# Side-chain replacements in a nanobody against glutaredoxin

The target is glutaredoxin from Pseudomonadota.

Target sequence: MAKITIYTTMFCPYCIRAKKLLKSKGQEFEEIDIGEHPRERAVMMEKAGGARTVPQIFIGDRHVGGCDDLYALERAGKLDPLLA

Starting nanobody, numbered sequentially rather than by an antibody scheme: QVQLQESGGGLVQAGGSLRLSCAASGSISSIIKMDWDRQAPGKQRELVATISREGITKYADSVKGRFTISRDNAKNTVYLQMNSLKPEDTAVYYCNAWLLEPGGHMDPYWGQGTQVTVSS

Computed backbone of the complex, before any changes:
Amino acid sequence: MAKITIYTTMFCPYCIRAKKLLKSKGQEFEEIDIGEHPRERAVMMEKAGGARTVPQIFIGDRHVGGCDDLYALERAGKLDPLLA
Amino acid sequence: QVQLQESGGGLVQAGGSLRLSCAASGSISSIIKMDWDRQAPGKQRELVATISREGITKYADSVKGRFTISRDNAKNTVYLQMNSLKPEDTAVYYCNAWLLEPGGHMDPYWGQGTQVTVSS
Repeated sequence: MAKITIYTTMFCPYCIRAKKLLKSKGQEFEEIDIGEHPRERAVMMEKAGGARTVPQIFIGDRHVGGCDDLYALERAGKLDPLLA
Repeated sequence: QVQLQESGGGLVQAGGSLRLSCAASGSISSIIKMDWDRQAPGKQRELVATISREGITKYADSVKGRFTISRDNAKNTVYLQMNSLKPEDTAVYYCNAWLLEPGGHMDPYWGQGTQVTVSS
């Protein structure tokens, strides 16, 4: 099973939506709140190719992107293979 | 795009009060939440308080009961009322805004910070 990391902040509706999809797939994930932990912002940006926005989602060593990217994988039937 | 202008910092005696302001201009209708962070010399930046567009707040444990975050929508300004100040509250205080953007993400913007110094 691949390790999942999601970078978030409080009051982020897209973060909530992304987490709901992962939970509906029975997935556990590590959540890193960059508002509560501002030092983690630089770590996220380095891993995300310079992107400063949230959410940022990683499945294993793959950078999926944000909420819309995660849902696009699901609509295309490509998310379940990444989670196996 | 937003611009943030912080003000209200300064020198104050322990036990005193200060009110920080963060005035927002630009694409302010996209702002979904505003935060105050701080960074003391030799320390990592930490969250102080956050307020959503709907007025929901959260505070760091170290300031809870002493600081109040609020907003004035008519002035597009967020405030941090700091009461019962302690030397440990000495830091540069940063305002930041989080904008809801098309494409399913939130984009952050920061001010340049305002110095708060609490003397014993």

All structures and binding effects described here are computed, not measured.

## Round 1: Leu105 and His106

Leucine in place of His105 and histidine in place of Met106, both in CDR3, leave predicted affinity about the same. The pose shifts, and Leu105 takes over Met106's packing against target Cys12 and its backbone hydrogen bond with target Val54. This handover may explain the tolerance. The starting design remains the incumbent.

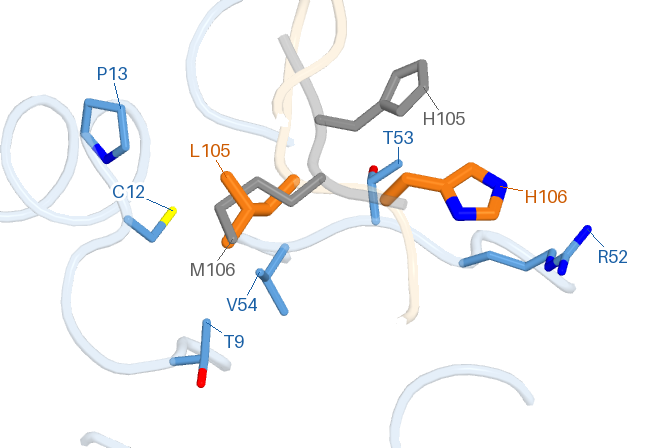
Leu105 and His106 (orange) are shown with the old side chains (gray) overlaid on the new pose, near target Cys12, Thr53 and Val54 (blue). Only one of the repeated predictions is pictured each time, with dashes for its possible hydrogen bonds; the text goes by what most predictions agree on, which may be fewer bonds.

## Round 2: Lys50 and Leu51

With lysine in place of Thr50 and leucine in place of Ile51, the design ranks far lower. In CDR2, position 50 still meets target Met10, while position 51 loses a marginal contact with target Phe11. A charge beside this hydrophobic patch may be costly, but the contacts alone do not explain so large a drop.

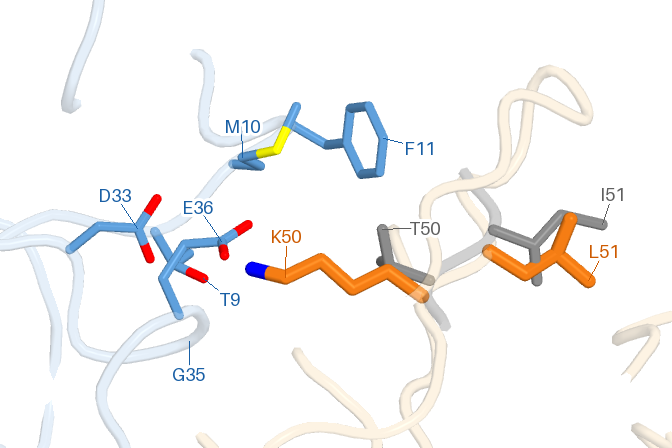
Lys50 and Leu51 appear with target Met10, Phe11 and Glu36.

## Round 3: Val51 and Phe100

Valine in place of Ile51 and phenylalanine in place of Leu100 are predicted to impair binding. In CDR3, Leu100 lies against target Pro13 and Tyr14, whereas the bulkier ring reaches only Tyr14. Val51 also loses the glancing contact with target Phe11, so either replacement could contribute.

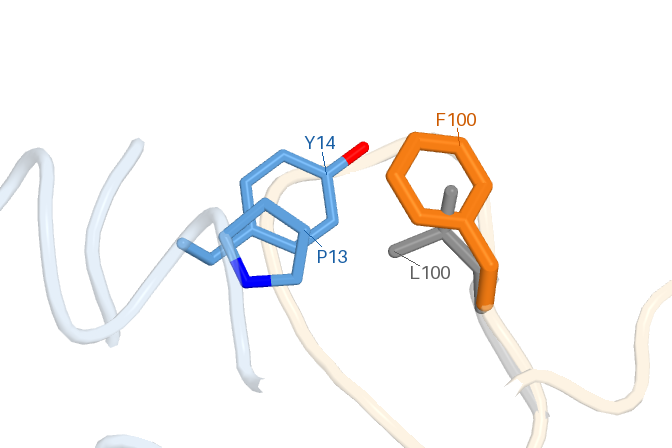
Phe100 is drawn with target Pro13 and Tyr14.

## Round 4: Arg104 and Asp106

Predicted affinity decreases sharply with arginine in place of Gly104 and aspartate in place of Met106. No reliable pose emerges. In the incumbent, the Gly104 backbone hydrogen-bonds to target Asp68 and Met106 covers target Cys12, a setting that plausibly disfavors a short, charged side chain.

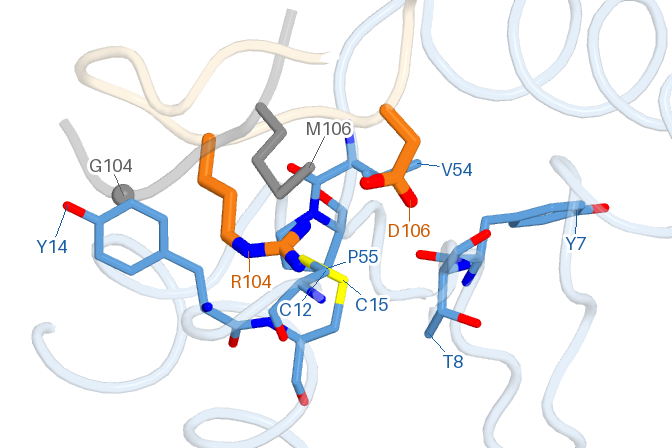
The Arg104 and Asp106 variant is laid onto the earlier pose, with target Cys12, Tyr14 and Val54.

## Round 5: Leu106 and Trp109

Leucine in place of Met106 and tryptophan in place of Tyr109 rank about level with the incumbent, which stays. Leucine, also hydrophobic, preserves the contact with target Cys12 and the backbone bond with target Val54. Either ring at CDR3 position 109 only grazes target Arg52. Polar links to target Glu36 and Asp68 disappear without an evident net cost.

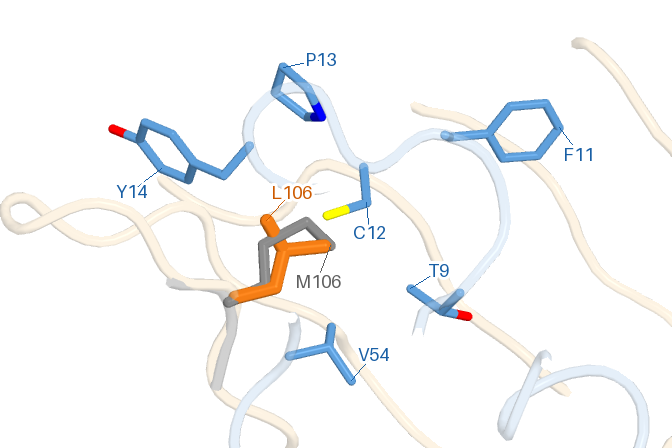
Leu106 is shown with target Cys12, Tyr14 and Val54.

## Round 6: Ser100 and Gln105

The design with serine in place of Leu100 and glutamine in place of His105 ranks higher and becomes the incumbent. Ser100 gives up packing against target Pro13 but adds a hydrogen bond to target Tyr14. Gln105 hydrogen-bonds to target Thr53, which histidine merely rested against. Nearby, binder Gly103 gains a backbone bond with target Asp68. Better polar pairing along CDR3 may explain the gain, though neither replacement is tested alone.

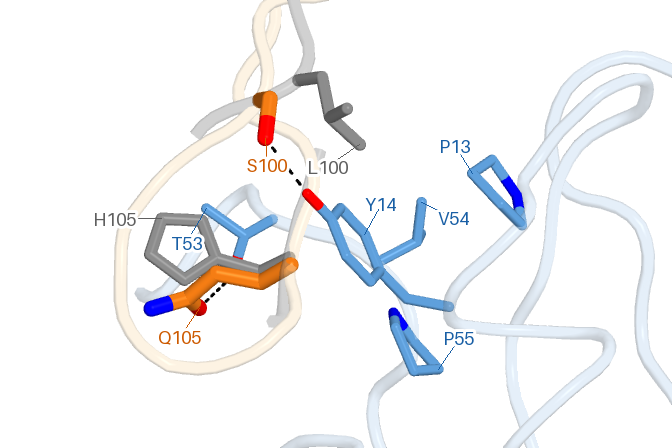
Ser100 and Gln105 appear with target Pro13, Tyr14 and Thr53.

## Round 7: Asp52 and Leu109

Aspartate in place of Ser52, together with leucine in place of Tyr109, underperforms in silico. Position 52 in CDR2 stays against target Phe11, where a carboxylate is probably a poor neighbor for the aromatic ring. Leu109 also loses tyrosine's faint contact with target Arg52.

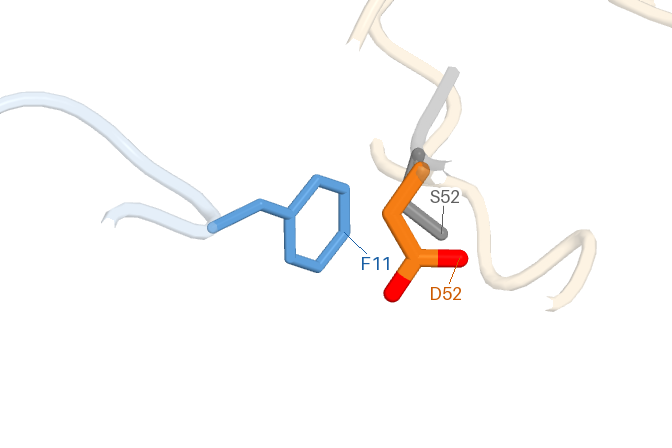
Asp52 is drawn beside target Phe11.

## Round 8: Trp52 and Ala109

Tryptophan in place of Ser52 and alanine in place of Tyr109 are predicted to impair binding severely. The complex cannot be modelled with confidence. An indole may not fit where serine meets target Phe11, although removing the ring at 109 could also matter.

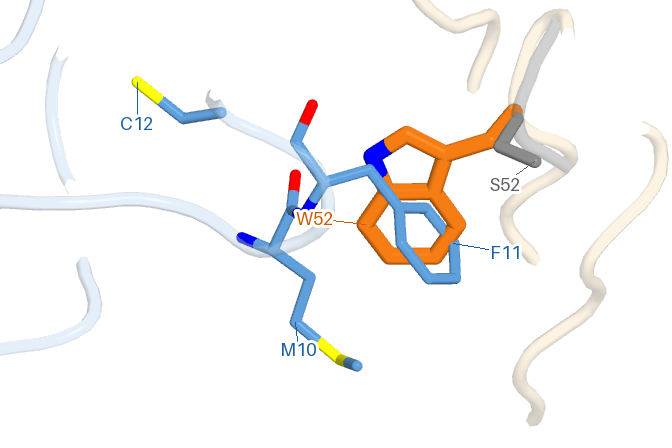
Trp52 is laid onto the earlier pose, with target Met10, Phe11 and Cys12.

## Round 9: Phe98 and Pro105

With phenylalanine in place of Trp98 and proline in place of Gln105, the design ranks far lower. Its pose is uncertain. The smaller ring may underfill the space that Trp98 in CDR3 occupies against target Thr9 and Val54. Proline restricts the backbone and cannot reproduce glutamine's hydrogen bond to target Thr53.

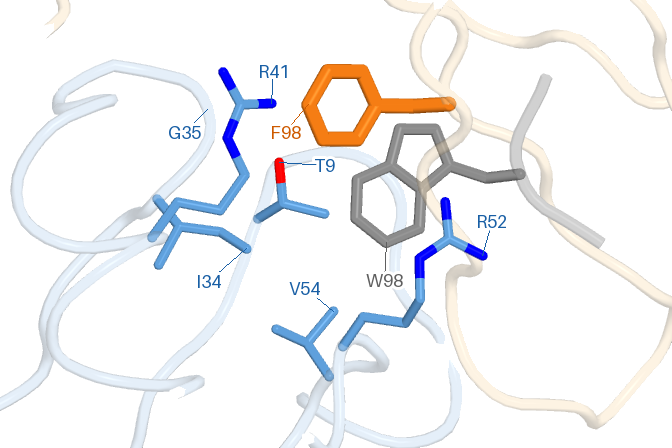
Phe98 is shown with target Thr9, Ile34 and Val54.

## Round 10: Gln56 and Thr101

Predicted affinity increases with glutamine in place of Ile56 and threonine in place of Glu101, and both are carried forward. Their own contacts explain little: Gln56 in CDR2 still lies against target Phe11, and position 101 in CDR3 remains peripheral. The benefit may be indirect, since binder Lys33 and Gln105 gain hydrogen bonds to the backbones of target Met10 and Pro55, respectively. Ser100, however, loses its bond to target Tyr14.

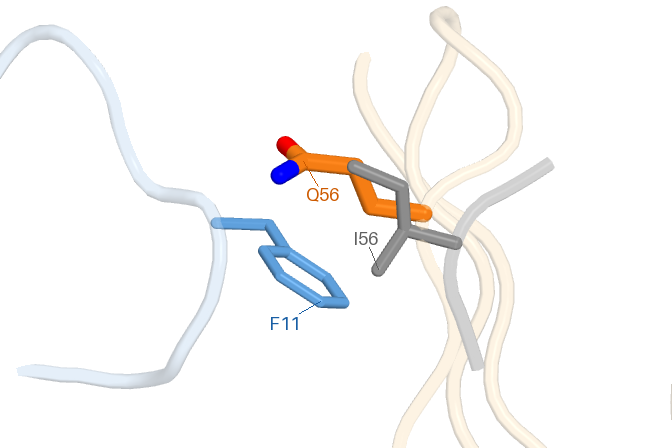
Binder Gln56 appears beside target Phe11.

## Round 11: Lys52 and Gln106

A variant with lysine in place of Ser52 and glutamine in place of Met106 underperforms badly in silico. It yields no dependable pose. Lysine would bring length and charge to target Phe11, while glutamine would put an amide where methionine nestles among target Cys12, Tyr14 and Val54. Either could disturb nonpolar packing.

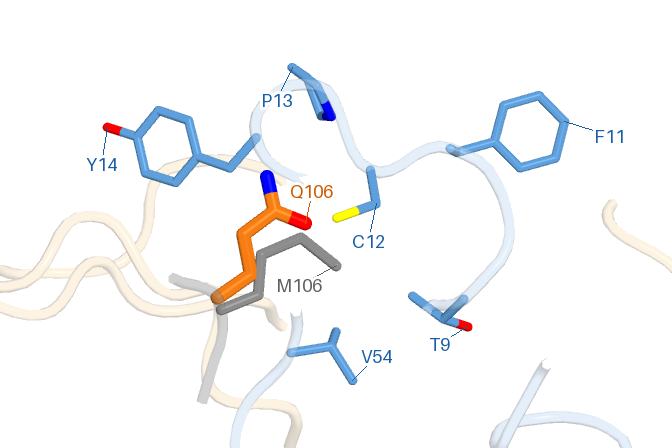
Gln106 is drawn with target Cys12, Tyr14 and Val54.

## Round 12: Arg32 and Asp58

Arginine in place of Ile32 and aspartate in place of Lys58 rank lower. In CDR1, Ile32 sits against target Pro13 and Tyr14, whereas arginine only brushes Pro13. In CDR2, the shorter Asp58 keeps target Met10 but no longer reaches Phe11. Backbone hydrogen bonds with target Met10, Cys67 and Asp68 also vanish, suggesting a generally looser fit.

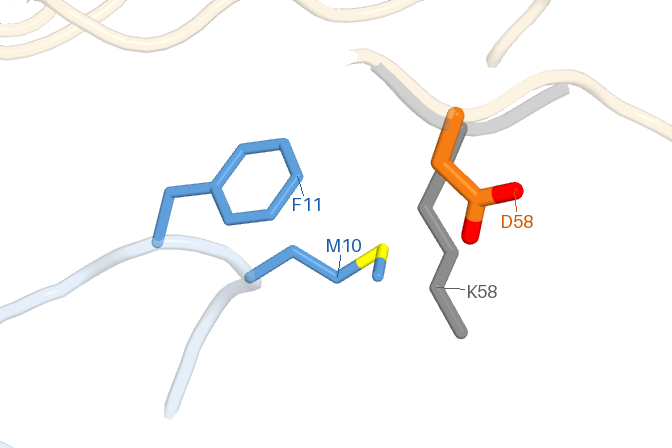
Asp58 is shown with target Met10 and Phe11.

## Round 13: Tyr33 and Leu104

Predicted affinity decreases greatly with tyrosine in place of Lys33 and leucine in place of Gly104. Tyr33 in CDR1 still covers target Thr9 through Phe11, but hydrogen-bonds to Thr9 instead of the Met10 backbone. Leu104 trades glycine's backbone bonds with target Cys67 and Asp68 for packing against Tyr14 and Asp68. Offering that acid no polar partner may be costly, as may the new proximity of binder Arg45 to target Arg41.

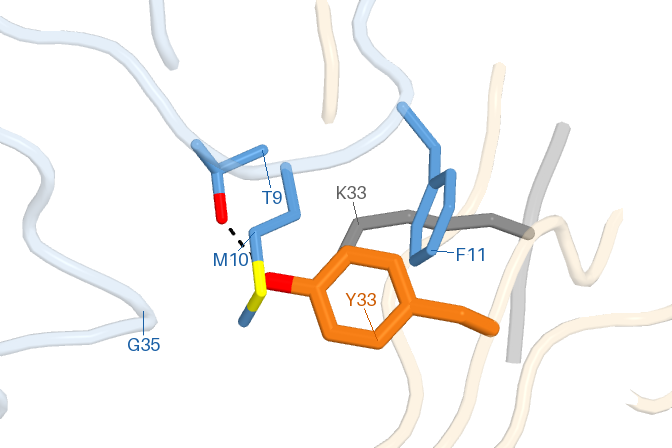
Tyr33 appears with target Thr9, Met10 and Phe11.

## Round 14: Leu32 and Gln33

Leucine in place of Ile32 and glutamine in place of Lys33 make little difference to predicted binding, and neither is kept. Leu32 retains the packing against target Pro13 and Tyr14. Gln33 packs less widely than lysine but hydrogen-bonds to target Thr9 and the Phe11 backbone, suggesting that a positive charge is dispensable here.

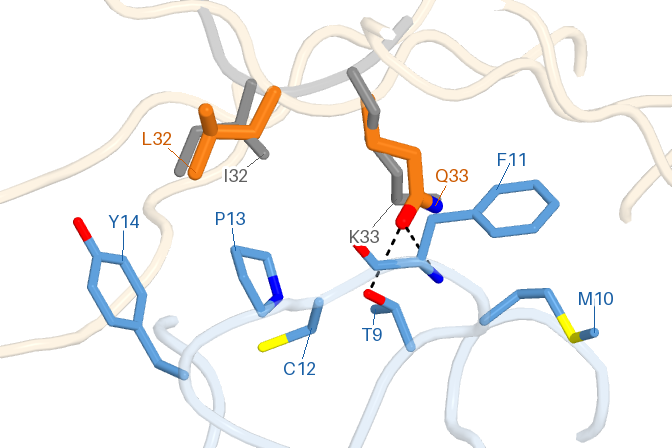
Leu32 and Gln33 are drawn with target Thr9, Phe11, Pro13 and Tyr14.

## Round 15: Thr52 and Arg104

Threonine in place of Ser52 and arginine in place of Gly104 are predicted to impair binding. Thr52 keeps the contact with target Phe11. Arg104 exchanges glycine's backbone bonds for a salt bridge with target Asp68, but also approaches target Arg17. That repulsion, and the separation of binder Ile32 from target Pro13 and Tyr14, may outweigh the bridge.

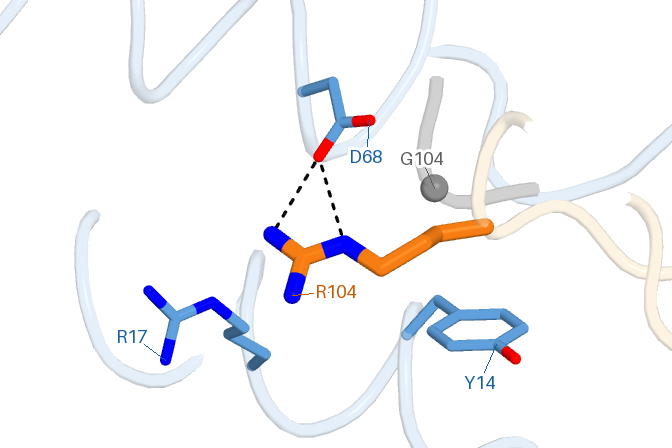
Arg104 is shown with target Tyr14, Arg17 and Asp68.

## Round 16: Val50 and His104

With valine in place of Thr50 and histidine in place of Gly104, the design outperforms the incumbent in silico and succeeds it. Val50 keeps target Phe11 while releasing Met10. His104 loses glycine's backbone bonds but lies against target Tyr14 and hydrogen-bonds to target Asp68, perhaps satisfying the acid without arginine's repulsion. Ser100 regains its bond to target Tyr14, and Gln105 adds one to the backbone of target Cys67. The two replacements' contributions cannot be separated.

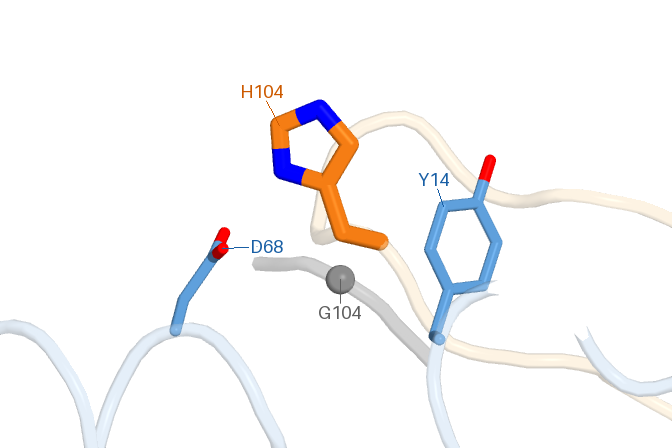
His104 appears with target Tyr14 and Asp68.

## Round 17: Ile52 and Asp105

Isoleucine in place of Ser52 and aspartate in place of Gln105 rank far lower. Ile52 still touches target Phe11. Asp105 keeps the hydrogen bond to target Thr53 but loses glutamine's contacts with target Val54, Pro55, Gly66 and Cys67, probably because it is shorter and lacks an amide donor.

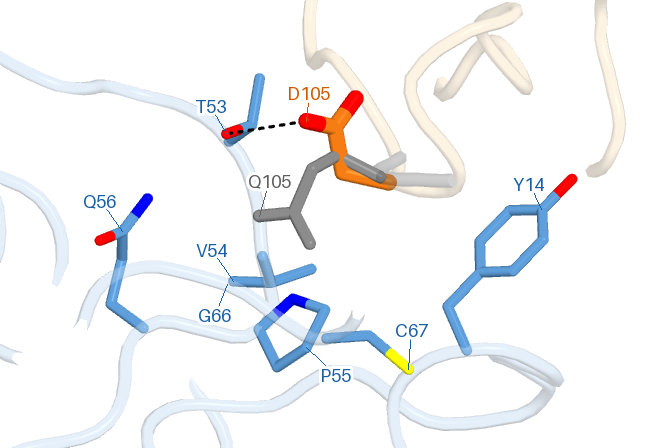
Asp105 is drawn with target Thr53, Val54, Pro55, Gly66 and Cys67.

## The final design and what the predictions favor

The best design is that of round 16, which ranks far higher than the start and has a confidently predicted interface. It carries Val50, Gln56, Ser100, Thr101, His104 and Gln105.

Final sequence: QVQLQESGGGLVQAGGSLRLSCAASGSISSIIKMDWDRQAPGKQRELVAVISREGQTKYADSVKGRFTISRDNAKNTVYLQMNSLKPEDTAVYYCNAWLSTPGHQMDPYWGQGTQVTVSS

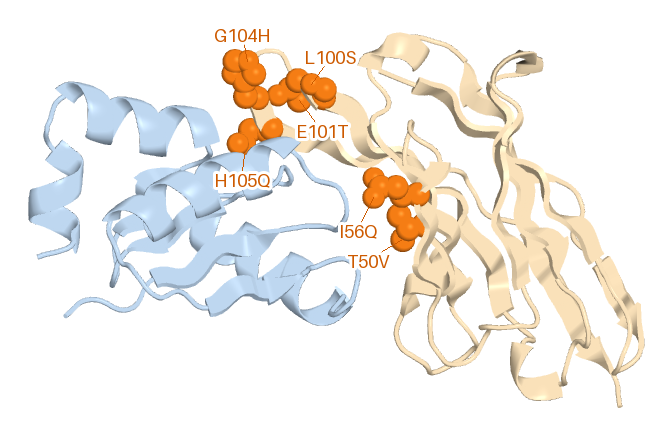
The final complex shows the target in pale blue and the binder in pale orange, with replaced side chains as orange spheres.

The predictions favor an interface carried largely by CDR3. Trp98 and Met106 supply nonpolar bulk around target Thr9, Cys12 and Val54, and leucine is tolerated at 106. Around them, uncharged hydrogen-bonding side chains fare best: Ser100 for target Tyr14, His104 for target Asp68, and Gln105 for target Thr53 and the nearby backbone. Binder Asp107, never varied, pairs with target Arg52.

Target Met10 and Phe11 are met by CDR1 and CDR2, where the favored designs have lysine or glutamine at 33, a compact neutral residue at 50, serine at 52, glutamine at 56 and lysine at 58.

Because all replacements come in pairs, the cautions are inferences. The predictions argue against enlarging Ser52, adding charge at 50 or 52, placing leucine or arginine at 104, shortening Gln105 to aspartate or proline, and putting aspartate or glutamine at 106.